Biochemist: A histidine in a target loop sits among several side chains of our nanobody. The target is a CBS domain-containing protein from the Terrabacteria group.

Target sequence: MLTVADIMTPNVTTIASGATVAEAIDLMQQRQIRALLVEHRSQDMPFGMVTERDIVYTVVARGHNPEKVLVQDIMRQPCISLAPHLTIQEASQVLSDTSMQRAPVVQDGRLLGVISVTDIFMRGISEPALSH

Starting nanobody: QVQLQESGGGLVEAGGSLRLSCLGSGLISSIYDVGWFRQAPGKEREFVASILWKSGIANYADSVKGRFTISRDNAKNTVYLQMSSLKPEDTAVYYCAGFLYDGREVWGQGTQVTVSS

Folding the sequences together gives this model.
């Protein structure tokens, strides 16, 4: 059975919560990615997330200067996290229940990757099934 | 705070059955998934079974499918692992783990299961 660990995107790009939105935009454009995971200062605190949509809607549409807005000012926090052992069906259920398009994959407080609806669509539903 | 406590471990003969319990206390609403994991001496901890708290969707490692059943009783804040057709290779410390929406994990202290021939 395919799990989150089998189809997630590893090597997640992160950014500090105190970084500017301008820095986030630059990093996302340079890496050709649509979302960044926002680090926190301790393992006991949840991750945040900022997406290109968040930046466009909260900063660009409002005419704010990206150099004067911090990631922590616009990020979604807490970001719902998923364990790597979940099956694709289980992960899809949690994403649906929480209305999330993506989630960080976390084990033992360590960030392992990110799983998205796109990952599930592209890699999770076309895999040949083993015996039912 | 969320806390988990396992019970029900012990010594059992091969082919026998055992039921483990995982009792949750504290802020249970923060848990989306409860899993059973096991660790034999000298081996890495491995996944056994899990159940989504809200929906009851369950999943099993291939090595235990058809022999183990995970279930939950939300009224008692308890998750069960019914083990049957036990084999000596099932011998391990069994851990119950809760996975919280904010990414934290809560682990019980473990309960020993020993399967003799």
């Amino acid at each position: 059975m395919l799990t989150v660990a089998d189809i997630m995107t590893p090597n997640v790009t992160t950014i500090a919560s105190g970084a500017t939105v301008a820095e986030a935009i630059d990093l996302m454009q340079q890496r050709q990615i649509r979302a960044l995971l926002v680090e926190h200062r301790s393992q006991d605190m949840p991750f945040g997330m900022v997406t290109e949509r968040d930046i466009v809607y909260t900063v660009v549409a409002r005419g704010h200067n990206p150099e004067k807005v911090l990631v922590q000012d616009i990020m979604r926090q807490p970001c719902i996290s998923l364990a790597p052992h979940l099956t694709i069906q289980e992960a899809s259920q949690v994403l649906s229940d929480t209305s999330m398009q993506r989630a960080p994959v976390v084990q033992d407080g360590r960030l392992l990757g990110v799983i998205s609806v796109t990952d599930i669509f592209m890699r999770g539903i076309s895999e040949p099934a083993l015996s039912h | 705070q969320v806390q988990l406590q396992e019970s029900g471990g012990g010594l059992v003969e091969a082919g026998g059955s055992l039921r483990l319990s995982c009792l949750g206390s504290g802020l249970i609403s923060s848990i989306y998934d409860v899993g059973w994991f096991r660790q034999a001496p000298g081996k890495e901890r491995e996944f056994v079974a899990s159940i989504l708290w809200k929906s009851g969707i369950a999943n099993y490692a291939d090595s235990v499918k058809g022999r183990f059943t995970i279930s939950r009783d939300n009224a008692k804040n308890t998750v069960y692992l019914q083990m049957s057709s036990l084999k000596p290779e099932d011998t391990a410390v069994y851990y119950c783990a809760g996975f919280l929406y904010d990414g934290r994990e809560v682990w019980g202290q473990g309960t020993q299961v020993t399967v003799s021939s």

Structural biologist: That is His85, numbering each chain sequentially rather than by an antibody scheme. All structures here are predictions, and the outcomes are computed from their interfaces, not measured. Each step is compared with the template, the best design so far. Mutated residues are the nanobody's, and their contact partners are the target's.

Biochemist: In CDR3, Tyr101 touches Ile80 and Thr98 and shares a backbone hydrogen bond with Ser81. Glu105 touches Gln107 and bonds to the backbone of Asp108, despite their like charges. What about Tyr101 to Lys with Glu105 to Ala?

Structural biologist: The pair is predicted to be very harmful. No reliable binding pose emerges, and the two mutations' effects cannot be separated.

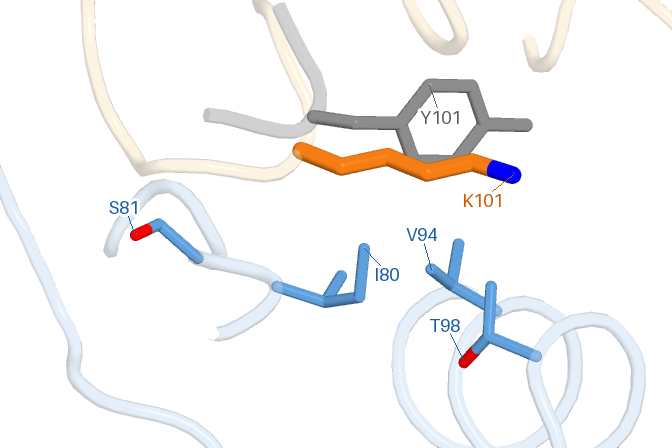
Tyr101 to Lys, overlaid on the earlier pose, with the old side chain gray, the new one orange and target Ile80, Ser81 and Thr98 blue. Only one of the repeated predictions is pictured each time, with dashes for its possible hydrogen bonds; only those that persist from model to model count as bonds in the text.

Biochemist: And Glu105 to His alone, beside Gln107 and Asp108?

Structural biologist: That too is predicted to be very harmful, leaving the pose uncertain. Glutamate's hydrogen bond to the target backbone may outweigh any repulsion from Asp108.

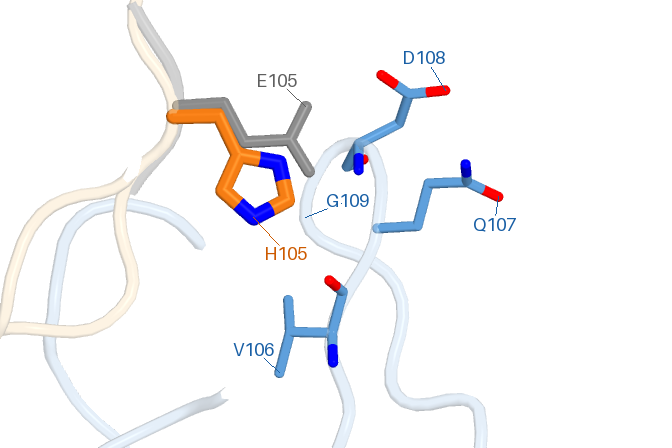
Glu105 to His, overlaid on the earlier pose near target Gln107 and Asp108.

Biochemist: Phe99, also in CDR3, rests against Ala83 and His85. What does Phe99 to Trp do?

Structural biologist: It is predicted to be helpful and enters the template. Tryptophan keeps both contacts, reaches Gln107 and hydrogen-bonds to the Val106 backbone. Its larger ring and NH donor probably suit this spot, though neighboring contacts shift too.

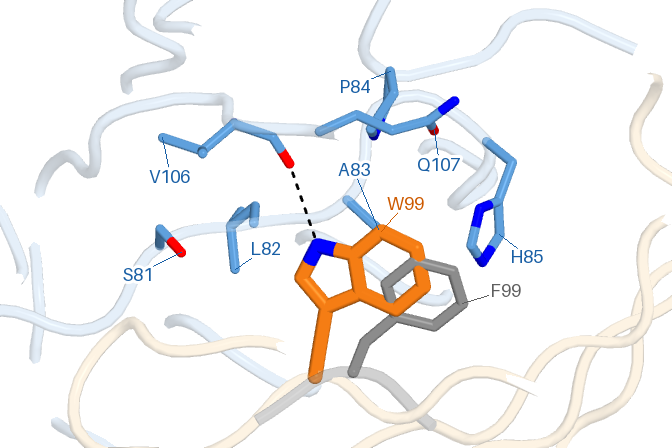
Phe99 to Trp, with target Ala83, His85, Val106 and Gln107.

Biochemist: Asp33 in CDR1 hydrogen-bonds to His85 and touches Leu86, while Ala58 in CDR2 only grazes Glu90. What about Asp33 to Asn with Ala58 to Gly?

Structural biologist: Together they are predicted to be helpful, and both carry forward. Their contacts stay the same, while the nanobody's Lys54 gains a salt bridge to Asp97. Shedding a negative charge may suit this acidic region, but neither mutation can take sole credit.

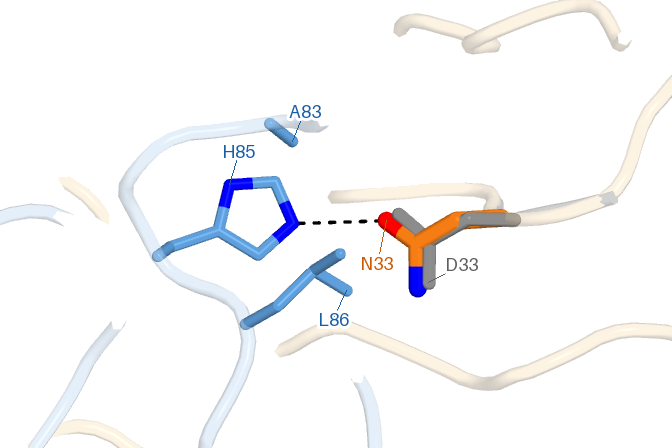
Asp33 to Asn, with target His85 and Leu86.

Biochemist: Tyr32 in CDR1 contacts Ile80, Leu82 and Val94 and bonds to the backbone at Ser81 and Ala83. Asn59 in CDR2 touches Thr87 and bonds to the His85 backbone. Suppose we combine Tyr32 to Met and Asn59 to Tyr?

Structural biologist: The combination is predicted to be very harmful, with no dependable pose. Methionine lacks tyrosine's ring and hydroxyl, and the bulk at 59 may crowd the interface. Either could be responsible.

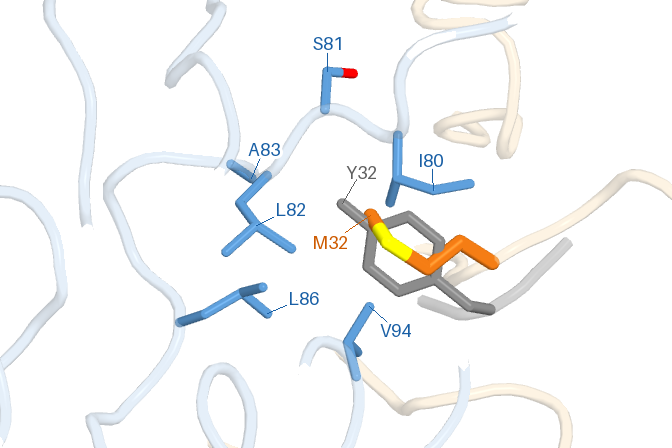
Tyr32 to Met, with target Ile80, Ser81, Leu82, Ala83 and Val94.

Biochemist: Ser30 in CDR1 has no lasting contact with the target. How does Ser30 to Asn fare?

Structural biologist: It is predicted to be harmful. Asparagine makes no lasting contact either, so the contacts offer no explanation.

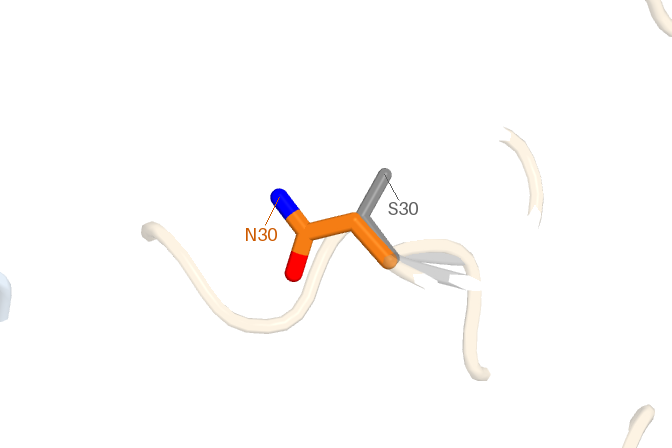
Ser30 to Asn, with no target residue close enough to draw.

Biochemist: Tyr101 still lies against Ile80 and Thr98. What about Tyr101 to His?

Structural biologist: That is predicted to be very harmful. Histidine only brushes those residues, so a smaller, more polar ring apparently cannot cover this patch.

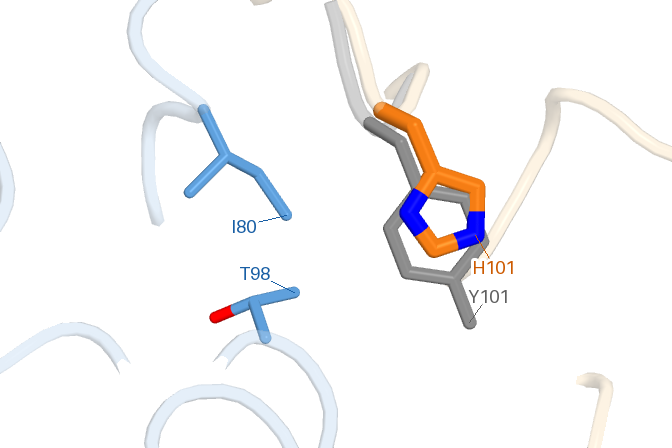
Tyr101 to His, with target Ile80 and Thr98.

Biochemist: Trp99 meets Ala83, His85, Val106 and Gln107. What happens on reverting Trp99 to Phe?

Structural biologist: Reversion is predicted to be harmful. Phenylalanine retains only Ala83 and His85, and the nanobody's Arg45 loses its salt bridge to Asp108. This supports a role for tryptophan's reach and hydrogen bond.

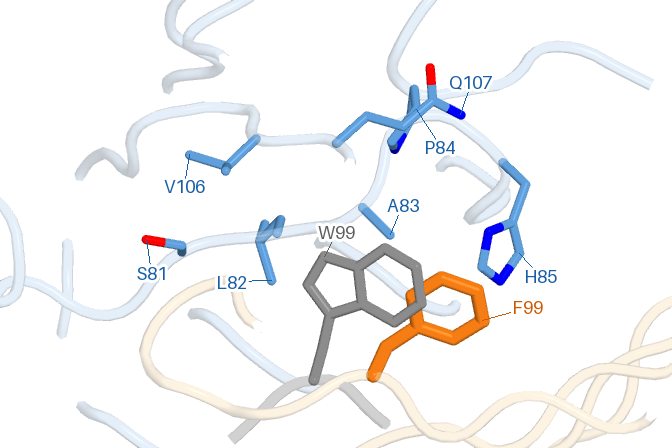
Trp99 to Phe, with target Ala83, His85, Val106 and Gln107.

Biochemist: Gly103 in CDR3 hydrogen-bonds through its backbone to Ser81. What about Gly103 to Asn?

Structural biologist: The step is predicted to be very harmful, and the nanobody cannot be placed reliably. Glycine may permit a close approach or backbone shape that a side chain disturbs.

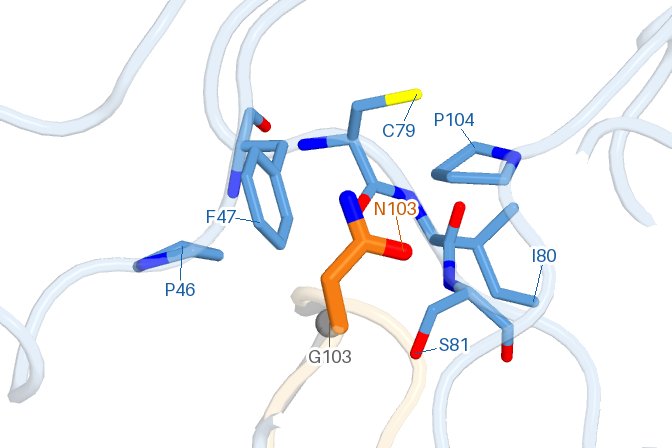
Gly103 to Asn, overlaid on the earlier pose near target Pro46, Cys79 and Ser81.

Biochemist: And Gly103 to Ser, at that same Ser81 contact?

Structural biologist: Serine is predicted to be harmful, though less so. It touches Pro46 and bonds to the Cys79 backbone, but the Ser81 bond disappears. The new contacts seem not to compensate.

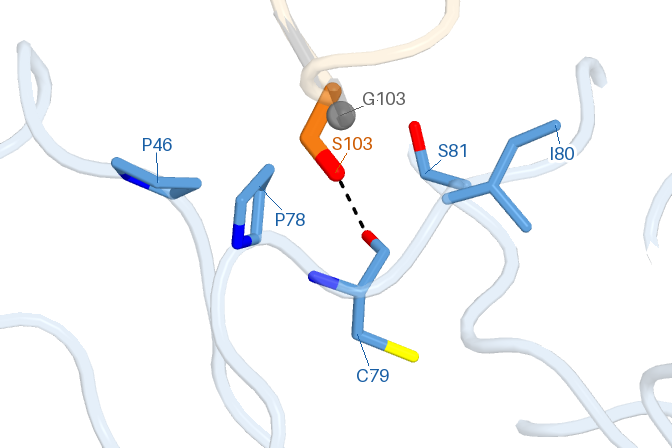
Gly103 to Ser, with target Pro46, Cys79 and Ser81.

Biochemist: In CDR2, Leu52 touches Glu90 and Ser55 skims Gln93. What about Leu52 to Tyr with Ser55 to Tyr?

Structural biologist: These are jointly predicted to be very harmful. Tyr52 contacts Glu90, Gln93 and Val94, and Tyr55 meets Gln93, but the nanobody's Asn59 loses its bond to the His85 backbone. Two bulky rings against this helix may displace the loop despite the added contact.

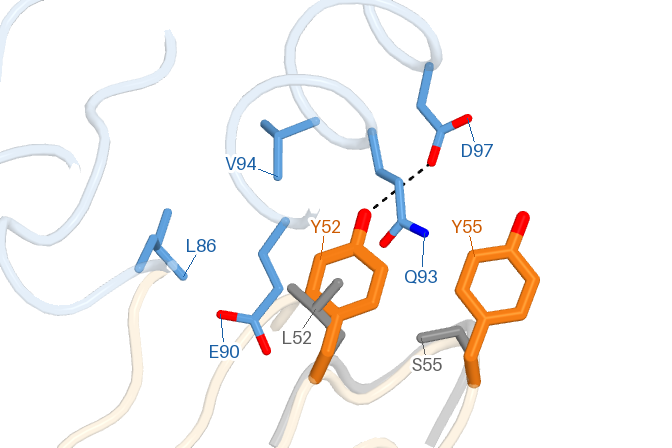
Leu52 to Tyr and Ser55 to Tyr, with target Glu90, Gln93 and Val94.

Biochemist: Ser50 in CDR2 now sits against His85. How about Ser50 to Gly?

Structural biologist: It is predicted to be helpful, so the template takes it. Glycine hardly reaches His85, while the nanobody's framework Phe37 gains contact with Gln107. The extra room may let the surfaces settle together.

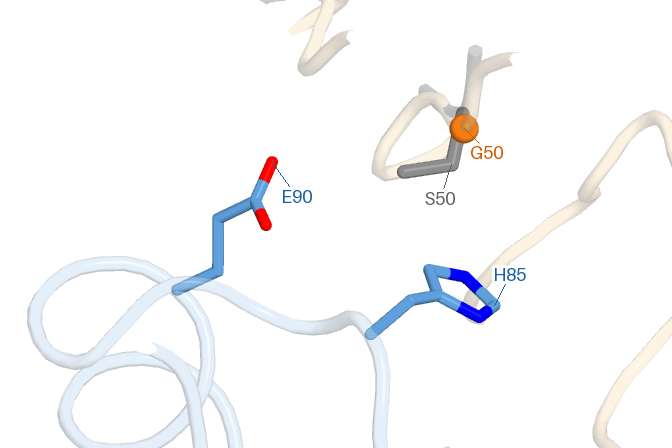
Ser50 to Gly, with target His85 and Glu90.

Biochemist: Asn33 hydrogen-bonds to His85 and touches Leu86. What follows from Asn33 to Met?

Structural biologist: That is predicted to be very harmful. Methionine touches His85 without the hydrogen bond and loses Leu86, while the nanobody's Phe37 and Lys54 lose Gln107 and Asp97, respectively. A short polar side chain, such as Asp or Asn, seems to fit here.

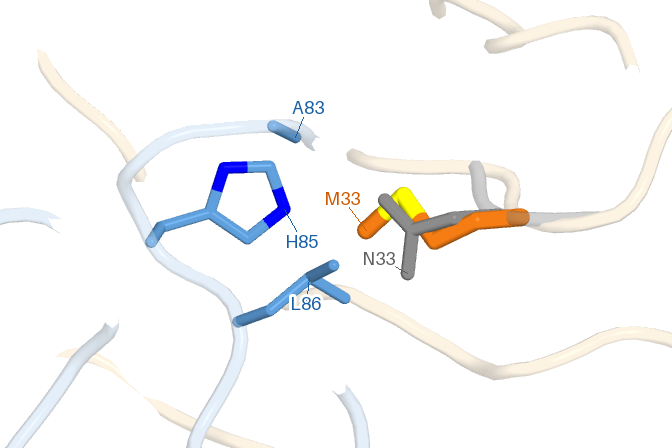
Asn33 to Met, with target His85 and Leu86.

Biochemist: Leu100 in CDR3 grazes Ile80, and Gly103 bonds to Ser81. What about Leu100 to Val with Gly103 to Gln?

Structural biologist: The two together are predicted to be very harmful. Valine makes no stable contact. Glutamine touches the target's Pro46, Phe47, Cys79 and Ser81 and bonds to its backbone, but the original Ser81 bond is gone. Losing glycine is a plausible cause, though valine may contribute.

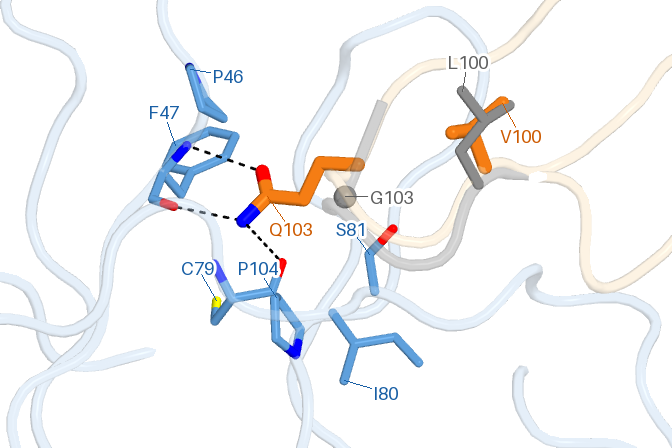
Gly103 to Gln and Leu100 to Val, with target Pro46, Phe47, Cys79 and Ser81.

Biochemist: Trp99 still spans Ala83, His85, Val106 and Gln107. What does Trp99 to Tyr give?

Structural biologist: Tyrosine is predicted to be very harmful. Like phenylalanine, it keeps only Ala83 and His85. Its hydroxyl apparently cannot stand in for the tryptophan NH at Val106.

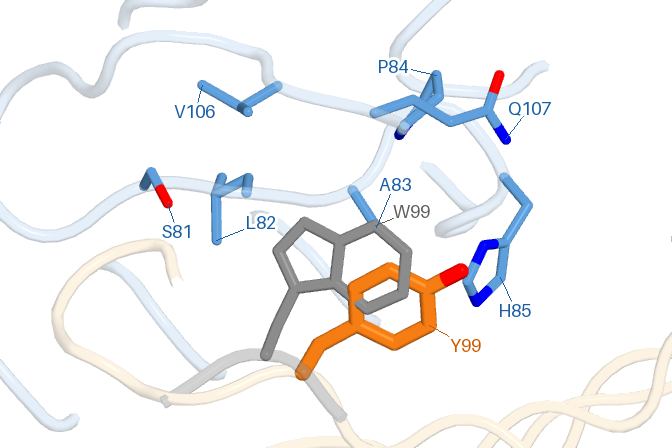
Trp99 to Tyr, with target Ala83, His85, Val106 and Gln107.

Biochemist: What about Gly103 to Arg, where glycine holds Ser81?

Structural biologist: Arginine is predicted to be harmful. It loses that bond and only brushes Asp44 and Pro46. The harm here does not follow side-chain size, which suggests that glycine's backbone geometry matters.

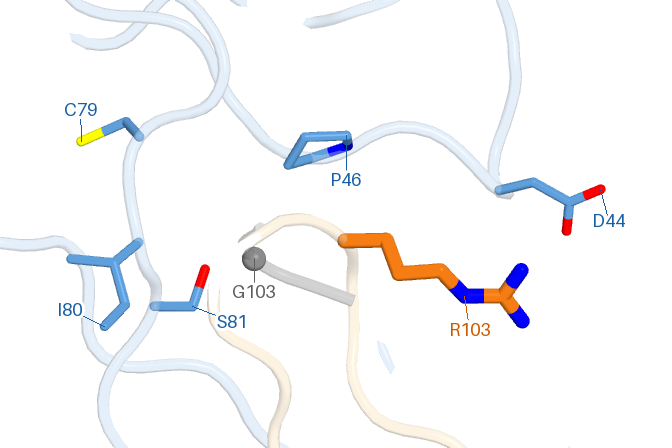
Gly103 to Arg, with target Asp44, Pro46 and Ser81.

Biochemist: Which design comes out best overall?

Structural biologist: The one carrying Asp33 to Asn, Ser50 to Gly, Ala58 to Gly and Phe99 to Trp. It is predicted to be far better than the start, with a confidently modelled interface.

Final nanobody: QVQLQESGGGLVEAGGSLRLSCLGSGLISSIYNVGWFRQAPGKEREFVAGILWKSGIGNYADSVKGRFTISRDNAKNTVYLQMSSLKPEDTAVYYCAGWLYDGREVWGQGTQVTVSS

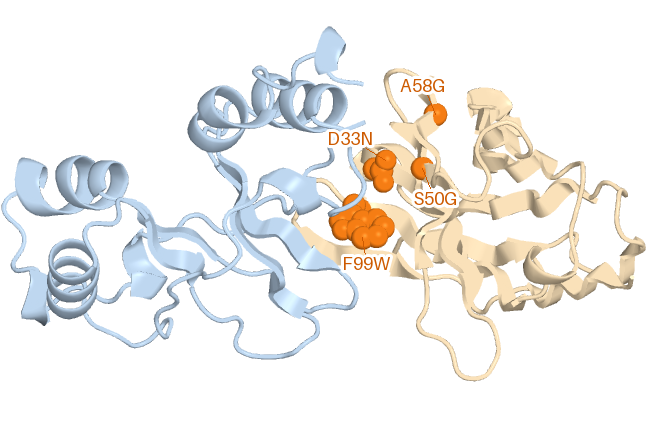
The whole final complex, with the target pale blue, the nanobody pale orange and side chains that differ from the start as orange spheres.

Biochemist: So what does this target want from a binder?

Structural biologist: Around the target's His85, the predictions favor a short hydrogen-bonding side chain at nanobody position 33, glycine at 50, and tryptophan at 99, reaching across to Val106 and Gln107. In CDR3 they also favor tyrosine at 101 against Ile80 and Thr98, glycine at 103 for the Ser81 backbone bond, and glutamate at 105 for the backbone around Asp108.

The modelled interface also rests on the nanobody's Tyr32 along the Ile80 to Ala83 stretch, framework Phe37 and Phe47 against His85, and salt bridges from Arg45 to Asp108 and Lys54 to Asp97, though no step isolates these.

The predictions argue against smaller rings at 99 or 101, methionine at 33, asparagine at 30, paired tyrosines at 52 and 55, and every side chain tried at 103. They tend to disfavor extra contact that costs an existing hydrogen bond to the target's backbone.